# Designing a minibinder against Ferrovum PCu(A)C

The target was the copper chaperone PCu(A)C from Ferrovum.

Target sequence: MQRSMFWIIVASLMGSASMVQALEMNSPIPAYTLNLEGGGKVTAQSEQGHVTLLHFWASWCVPCLKEMPRLEKLYQKYHAQGLDIVAIDMDSDEDLPMARDMMKHYHFPWVLKSHAEVDEFGRIWRMPLSILVDRKGIVRQNAWAADDDQGLPESVLVAGIEPLLGRSSVPVPQAGVQAVPPPIIQVLHPMARATAPGQEEGVVYLTLVNPGDHEDALEGADSPVSDHVMLHQTMEMEGDMAHMAHMEHEYHLVIPAHGQVTLAPGGHHLMLEDLDHPLVAGQTVPLNLHFQHGADVHVDVPITPLVP

Starting binder: MYYLWRAIRRLFRSRRAYRKFKREYLAAKSEEERMAVIEKYEDDLLRMQAAKRELLRLLRFFSR

This is the structural model for those sequences.
Amino acid sequence: MQRSMFWIIVASLMGSASMVQALEMNSPIPAYTLNLEGGGKVTAQSEQGHVTLLHFWASWCVPCLKEMPRLEKLYQKYHAQGLDIVAIDMDSDEDLPMARDMMKHYHFPWVLKSHAEVDEFGRIWRMPLSILVDRKGIVRQNAWAADDDQGLPESVLVAGIEPLLGRSSVPVPQAGVQAVPPPIIQVLHPMARATAPGQEEGVVYLTLVNPGDHEDALEGADSPVSDHVMLHQTMEMEGDMAHMAHMEHEYHLVIPAHGQVTLAPGGHHLMLEDLDHPLVAGQTVPLNLHFQHGADVHVDVPITPLVP
Amino acid sequence: MYYLWRAIRRLFRSRRAYRKFKREYLAAKSEEERMAVIEKYEDDLLRMQAAKRELLRLLRFFSR
Repeated sequence: MQRSMFWIIVASLMGSASMVQALEMNSPIPAYTLNLEGGGKVTAQSEQGHVTLLHFWASWCVPCLKEMPRLEKLYQKYHAQGLDIVAIDMDSDEDLPMARDMMKHYHFPWVLKSHAEVDEFGRIWRMPLSILVDRKGIVRQNAWAADDDQGLPESVLVAGIEPLLGRSSVPVPQAGVQAVPPPIIQVLHPMARATAPGQEEGVVYLTLVNPGDHEDALEGADSPVSDHVMLHQTMEMEGDMAHMAHMEHEYHLVIPAHGQVTLAPGGHHLMLEDLDHPLVAGQTVPLNLHFQHGADVHVDVPITPLVP
Repeated sequence: MYYLWRAIRRLFRSRRAYRKFKREYLAAKSEEERMAVIEKYEDDLLRMQAAKRELLRLLRFFSR
């Protein structure tokens, strides 16, 4: 019995030694996360039901640049039929401004290498390289690239993509159909106060700015330094009710279209409950904000000292 | 170490051409003009791409 368990464990370990050097053709795409420029997130799961083309490129890569207008043409033609294209930018920080300017001419979304979690794809040392994934999440091209410096011709791209689109008798869901990222809620003037000795709750103030044409709402927050992040509103009452504080457990703070909401002393604030460690001036508090429509926003909130 | 230094030198030599490419690309007003700028600098950019590829290969070799 112990000898059989030993062989099962060894076999499991050897079976778990997966090949992370390259994607396997005709196999499920491994997990990935793309935190898009302009906001929004794309994952293997969010792309279920869509044909997905992941295009690895750089602003100095001639065949990549020649492919870009071909990809834009396909995107315009097939996006409503379920084609998603994401350009994964491999530029170094020095060249990012150029990549941003180039991407202004295209409507498919893009992601910086530093914001792309694609470790399971193996090493990406060839450019251009595209990965094509069908509606069931199966890899149909694992290293799609031209053999020359001209990039994949439009006819080759169509021949690979169009059969995977097939006849969709089920409409693509409207949510996520557009590759345009949702508007990013901007965070201004984030601040947390240093805590006194023994204090186990922190307070965060900030301003949320909605640049979009549609209303949004703050619906939650979390931080690795706190067990719970709650939205609080302080309301003082006189007389017999003076000891009561109105606390809101609802995470639905509306941010009007083209408007803003300020969390400030005497109004709303975020409460960091059950801090793991005191908040120390000069350090930061990582904070993730969750919105009804917009992408999650990560902010490192500076901790300021108590000014006498 | 010679091949790593050579790759670095090749990248530095290509910087001037790449700056010219960027300037002309940003000044272009149509897709046709942008593609013409890409074609004009194609050889310079391909040399830069080859140097970047060689550098990445060498760094991975030495990091093992």

All structures and binding effects here were computed rather than measured.

## Round 1

With serine in place of Glu31, the binder looked worse in the prediction. Glu31, on its second helix, had rested against target Pro69, whereas serine made no lasting contact, probably being too short. The starting sequence remained the working design.

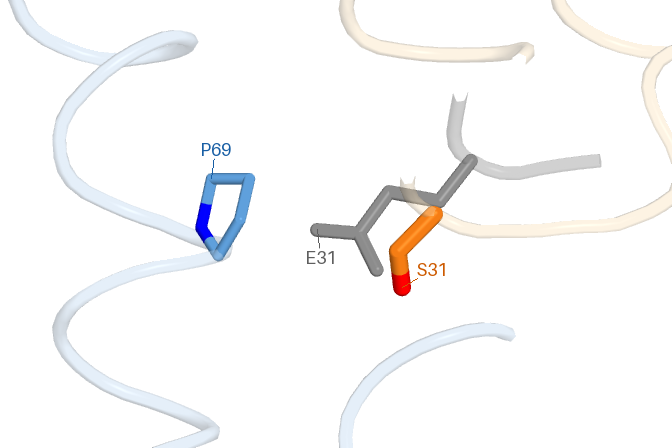
Serine in place of Glu31 near target Pro69, with the old side chain gray, the new one orange and target residues blue. Each close-up shows one of several predicted models, with close polar atoms joined by dashes; the text follows the consensus of the predictions, so the two can differ.

## Round 2

Glycine in place of Gln49 was predicted to enhance affinity and entered the working design. Gln49 had lain against target Trp60 and hydrogen-bonded to the Met127 backbone; glycine only grazed Trp60. However, the binder repositioned, bringing its Arg53 onto Trp60 and its Arg60 away from target Arg123. A closer fit with less charge repulsion may have outweighed the lost bond.

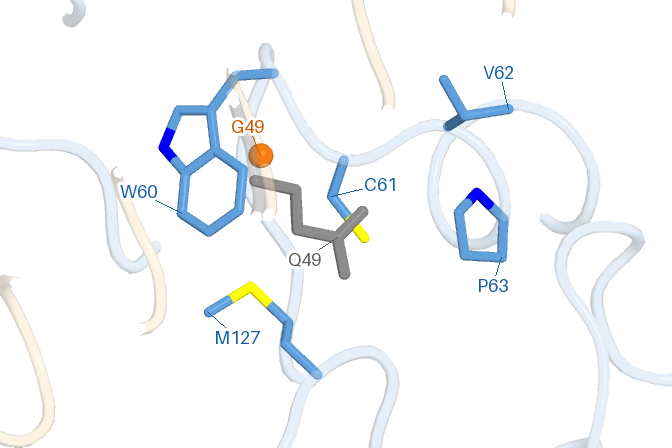
Glycine in place of Gln49, with target Trp60, Val62 and Met127.

## Round 3

A variant with tyrosine in place of Lys22, asparagine in place of Leu26, phenylalanine in place of Lys52 and tryptophan in place of Leu56 was predicted to bind far worse. Tyr22 and Asn26 added hydrogen bonds to target Asp101 and His105, respectively, and Trp56 traded target Trp60 for Trp125. Phe52 still touched Trp60 but could not replace lysine's salt bridges to target Glu94 and Asp95, a plausible contributor to the decline. All four were discarded.

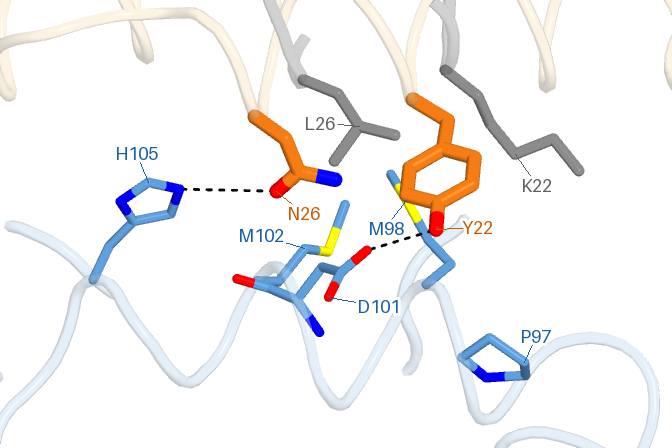
Tyrosine in place of Lys22 and asparagine in place of Leu26, with target Met98, Asp101 and His105.

## Round 4

With methionine in place of Tyr25, modelled binding underperformed the working design. On the first helix, the tyrosine had covered both Met98 and Met102 of the target, while methionine reached only Met98. The broad ring seemed better suited to this greasy patch, and it stayed.

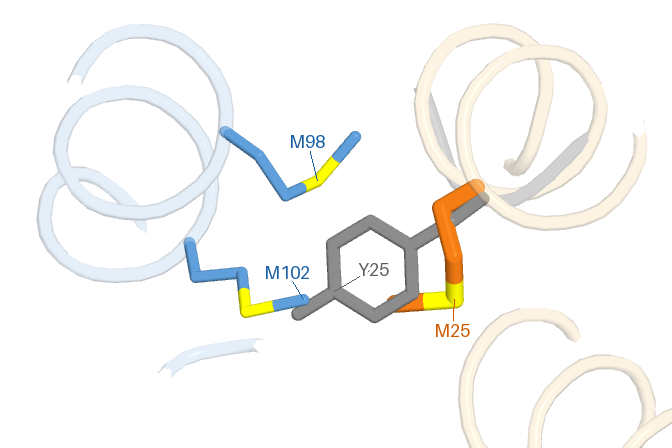
Methionine in place of Tyr25 beside target Met98 and Met102, with the old binder overlaid on the new pose.

## Round 5

As for leucine in place of Phe21, threonine in place of Leu46, isoleucine in place of Met48 and methionine in place of Gly49, predicted binding was far looser. The original residues had met target Met102, Val62, Asp149 and Trp60. The variant could not be placed reliably, so its contacts offered no explanation, and it was dropped.

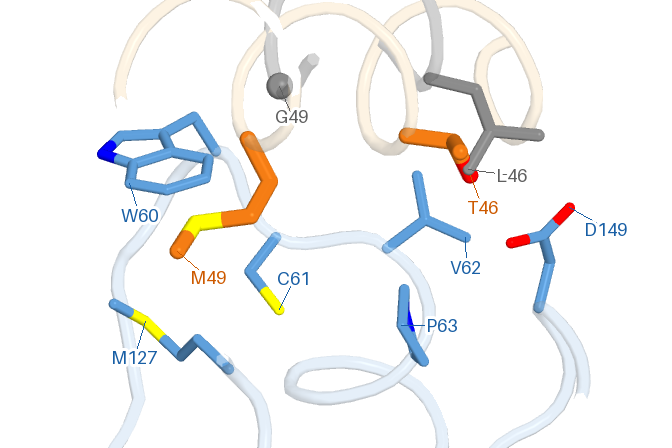
Threonine in place of Leu46 and methionine in place of Gly49, overlaid on the earlier pose near target Trp60, Val62 and Asp149.

## Round 6

Glutamine in place of Arg34, tyrosine in place of Ile38, and tryptophan in place of both Arg53 and Phe61 looked like a far worse binder in the model. Gln34 hydrogen-bonded to target Asp101 and His105, and Tyr38 swapped target Lys66 for Val62. Trp53 left target Trp60 and Met127 for Trp125 and Arg126, while position 61 stayed unengaged. Added bulk may have displaced the binder, whose Phe21 lost target Met102. Nothing was kept.

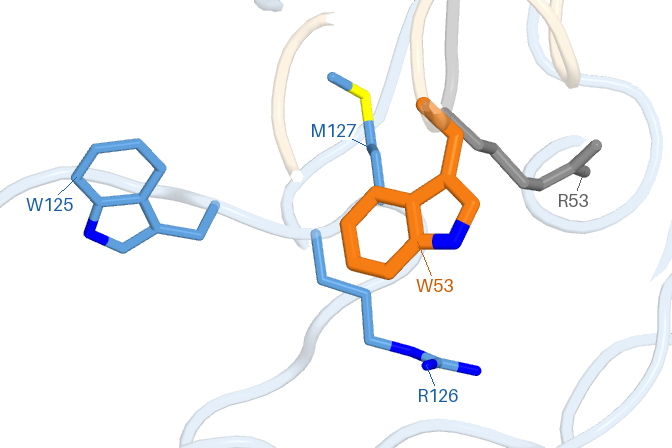
Tryptophan in place of Arg53 near target Trp125, Arg126 and Met127, with the old binder overlaid on the new pose.

## Round 7

Histidine in place of Leu46 was computed to be roughly affinity-neutral. Like leucine, it sat against target Val62 and Asp149, suggesting that this partly polar spot accepted either. Binder Glu42 lost its hydrogen bond to target Gln150 at no evident net cost. Leu46 remained in the working design.

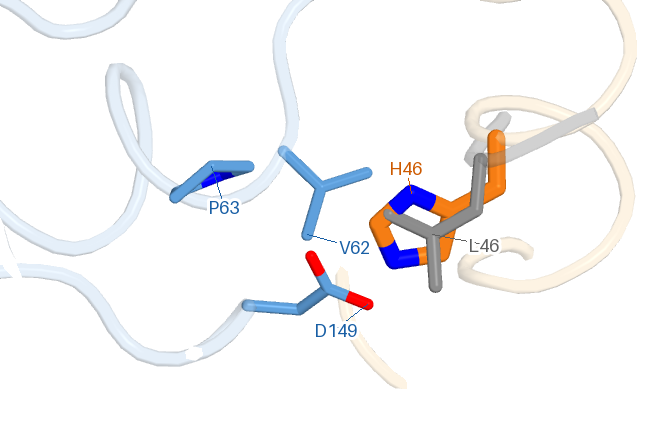
Histidine in place of Leu46, with target Val62, Pro63 and Asp149.

## Round 8

Phenylalanine in place of both Tyr18 and Met48, histidine in place of Leu46 and glutamate in place of Leu56 gave a variant predicted to bind better. It became the working design.

Phe18 exchanged a hydrogen bond to target Ser59 for packing against Ser59 and Trp60. Phe48 kept Trp60 and added target Asp95, His46 hydrogen-bonded to target Asp149, and Glu56 gave up leucine's contact with Trp60. Binder Leu45 also reached Trp60, and Arg15 paired with target Glu94. Aromatic packing around the tryptophan plausibly helped, but only His46 had been tested alone, with little effect.

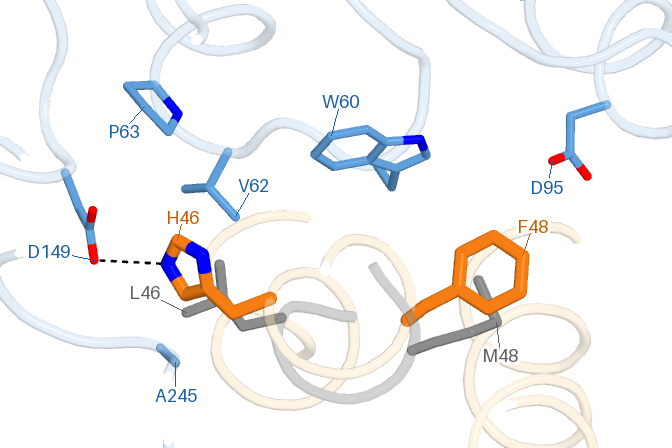
Histidine in place of Leu46 and phenylalanine in place of Met48 near target Trp60, Asp95 and Asp149, with the old binder overlaid on the new pose.

## Round 9

With histidine in place of Arg10, lysine in place of Arg15, valine in place of Glu31 and isoleucine in place of Phe48, predicted binding fell far below the working design's. Val31 retained target Pro69, but the salt bridges from Arg10 to target Asp274 and Arg15 to target Glu94 disappeared. Ile48 scarcely reached target Trp60. Either the lost charge pairing or the thinner packing could have mattered, and the set was rejected.

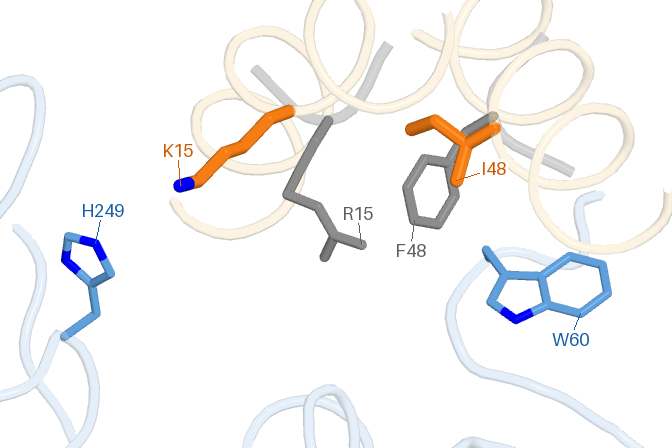
Lysine in place of Arg15 and isoleucine in place of Phe48 near target Trp60 and His249, with the old binder overlaid on the new pose.

## Round 10

With valine in place of Ile38, the binder was expected to hold about as tightly as before. Valine kept target Leu65 and added Lys66, while binder Met35 reached Leu65 and Glu31 reached target Tyr106. Small adjustments apparently compensated for the missing methyl group. The mutation was not adopted in this round.

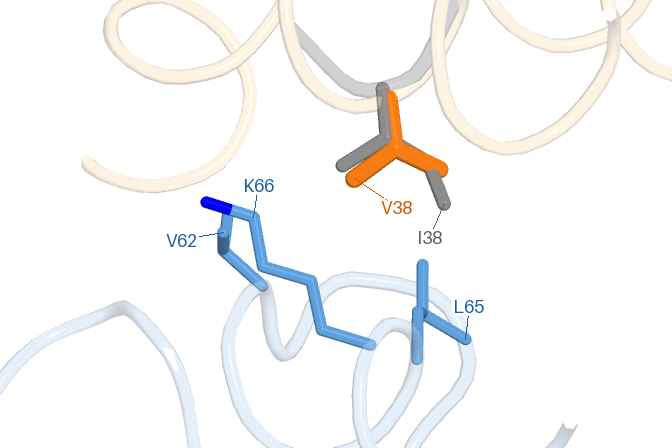
Valine in place of Ile38 near target Val62, Leu65 and Lys66, with the old binder overlaid on the new pose.

## Round 11

Valine in place of Ile38, asparagine in place of His46, alanine in place of Lys52 and lysine in place of Arg53 looked worse in the prediction. Val38 and Lys53 preserved contact with target Leu65 and Trp60, respectively. Asn46, though, lost the hydrogen bond to target Asp149 and only brushed Val62. Ala52 forfeited salt bridges to target Glu94 and Asp95 and a hydrogen bond to Ser92. Those losses were the likeliest causes, and the working design stood.

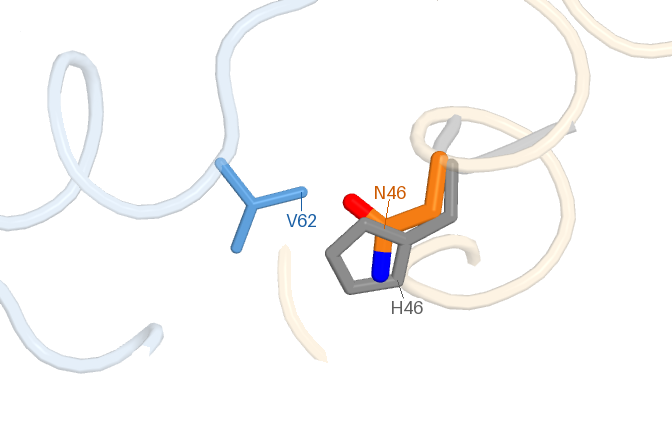
Asparagine in place of His46 beside target Val62, with the old binder overlaid on the new pose.

## Round 12

Aspartate in place of Arg34, phenylalanine in place of Glu39, tryptophan in place of Arg53 and glutamine in place of Arg57 were together predicted to reduce affinity sharply. The originals had met target His105, Lys66 (faintly), Trp60 and Asp227, respectively. No trustworthy arrangement emerged for the variant, leaving the cause unclear, and it was set aside.

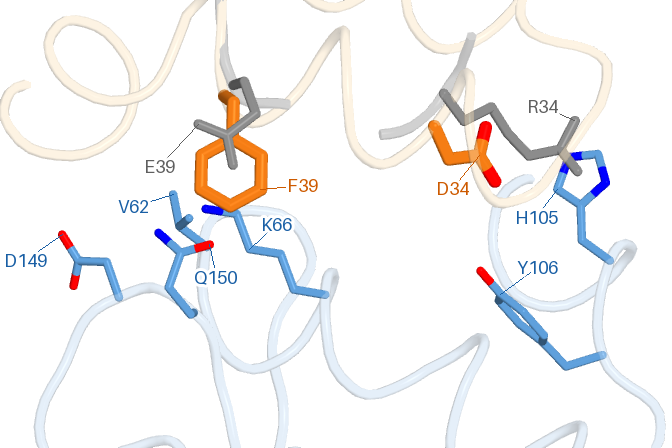
Aspartate in place of Arg34 and phenylalanine in place of Glu39, overlaid on the earlier pose near target Lys66 and His105.

## Round 13

With arginine in place of Phe12, alanine in place of Ser14, valine in place of Ile38 and leucine in place of Phe62, the binder was predicted to bind better, and all four were carried forward. Only position 38 consistently touched the target, still at Leu65. Binder Phe18 gained target Met98, and Met35 and Glu31 gained the same partners as in round 10. Since Val38 alone had been neutral, the contacts did not clearly explain the improvement.

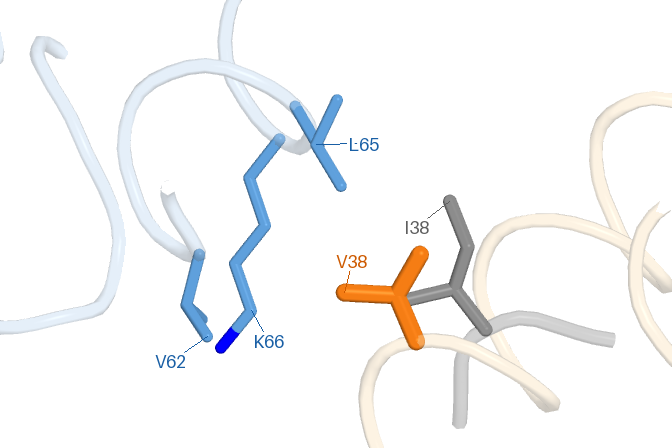
Valine in place of Ile38, with target Val62, Leu65 and Lys66.

## Round 14

With leucine in place of Phe21, methionine in place of Arg34, asparagine in place of His46 and isoleucine in place of Glu54, modelled binding greatly underperformed the working design. Met34 kept target His105, and position 54 remained unengaged. Leu21 lost target Met102, Asn46 again lost Asp149, and binder Tyr25 moved off target Met98 toward His105 and Tyr106. Poorer coverage of the methionines may have contributed. None was retained.

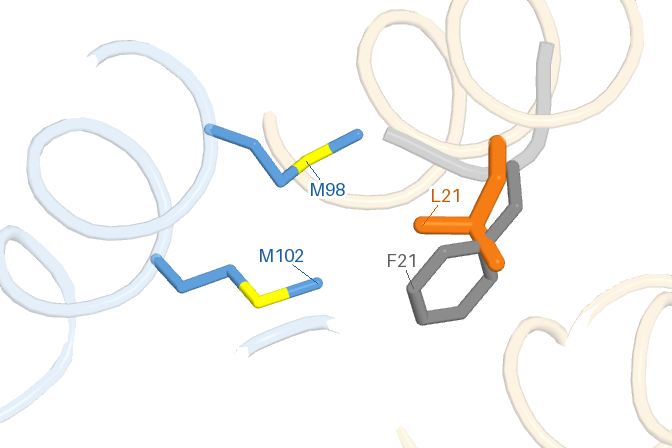
Leucine in place of Phe21 near target Met98 and Met102, with the old binder overlaid on the new pose.

## The final design

The round 13 design was the best overall, with a confidently modelled interface and far better predicted binding than the start.

Final binder: MYYLWRAIRRLRRARRAFRKFKREYLAAKSEEERMAVVEKYEDDLHRFGAAKRELERLLRFLSR

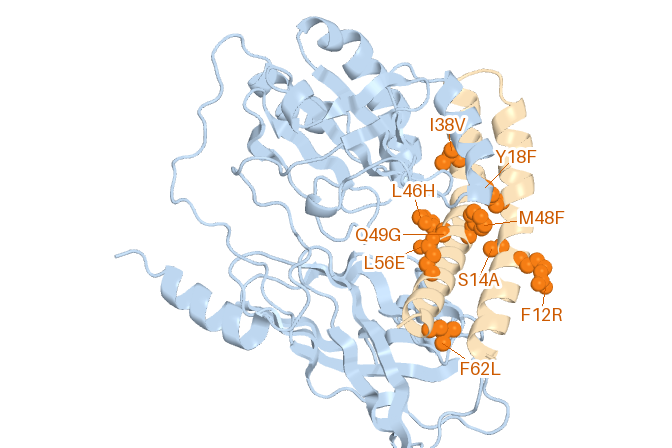
The final complex, with the target pale blue, the binder pale orange and side chains changed from the start as orange spheres.

## What the predictions favored

The models favored surrounding target Trp60 with binder Phe18, Leu45, Phe48, Lys52 and Arg53, leaving glycine at 49. Target Met98 and Met102 appeared to suit aromatic rings at binder positions 21 and 25, with the direct evidence coming from Tyr25.

Positive Arg15 and Lys52 complemented target Glu94 and Asp95, while negative Glu39 and Glu42 paired with target Lys66. Binder position 38 accepted valine or isoleucine against target Leu65, position 46 accepted leucine or histidine beside target Val62 and Asp149, and position 31 preferred glutamate to serine near target Pro69.

The predictions argued against serine at 31 and methionine at 25. Leucine at 21, asparagine at 46, isoleucine at 48, tryptophan at 53 and an uncharged residue at 52 each appeared repeatedly in poorer variants, but always with other mutations, so the case for avoiding them was only tentative.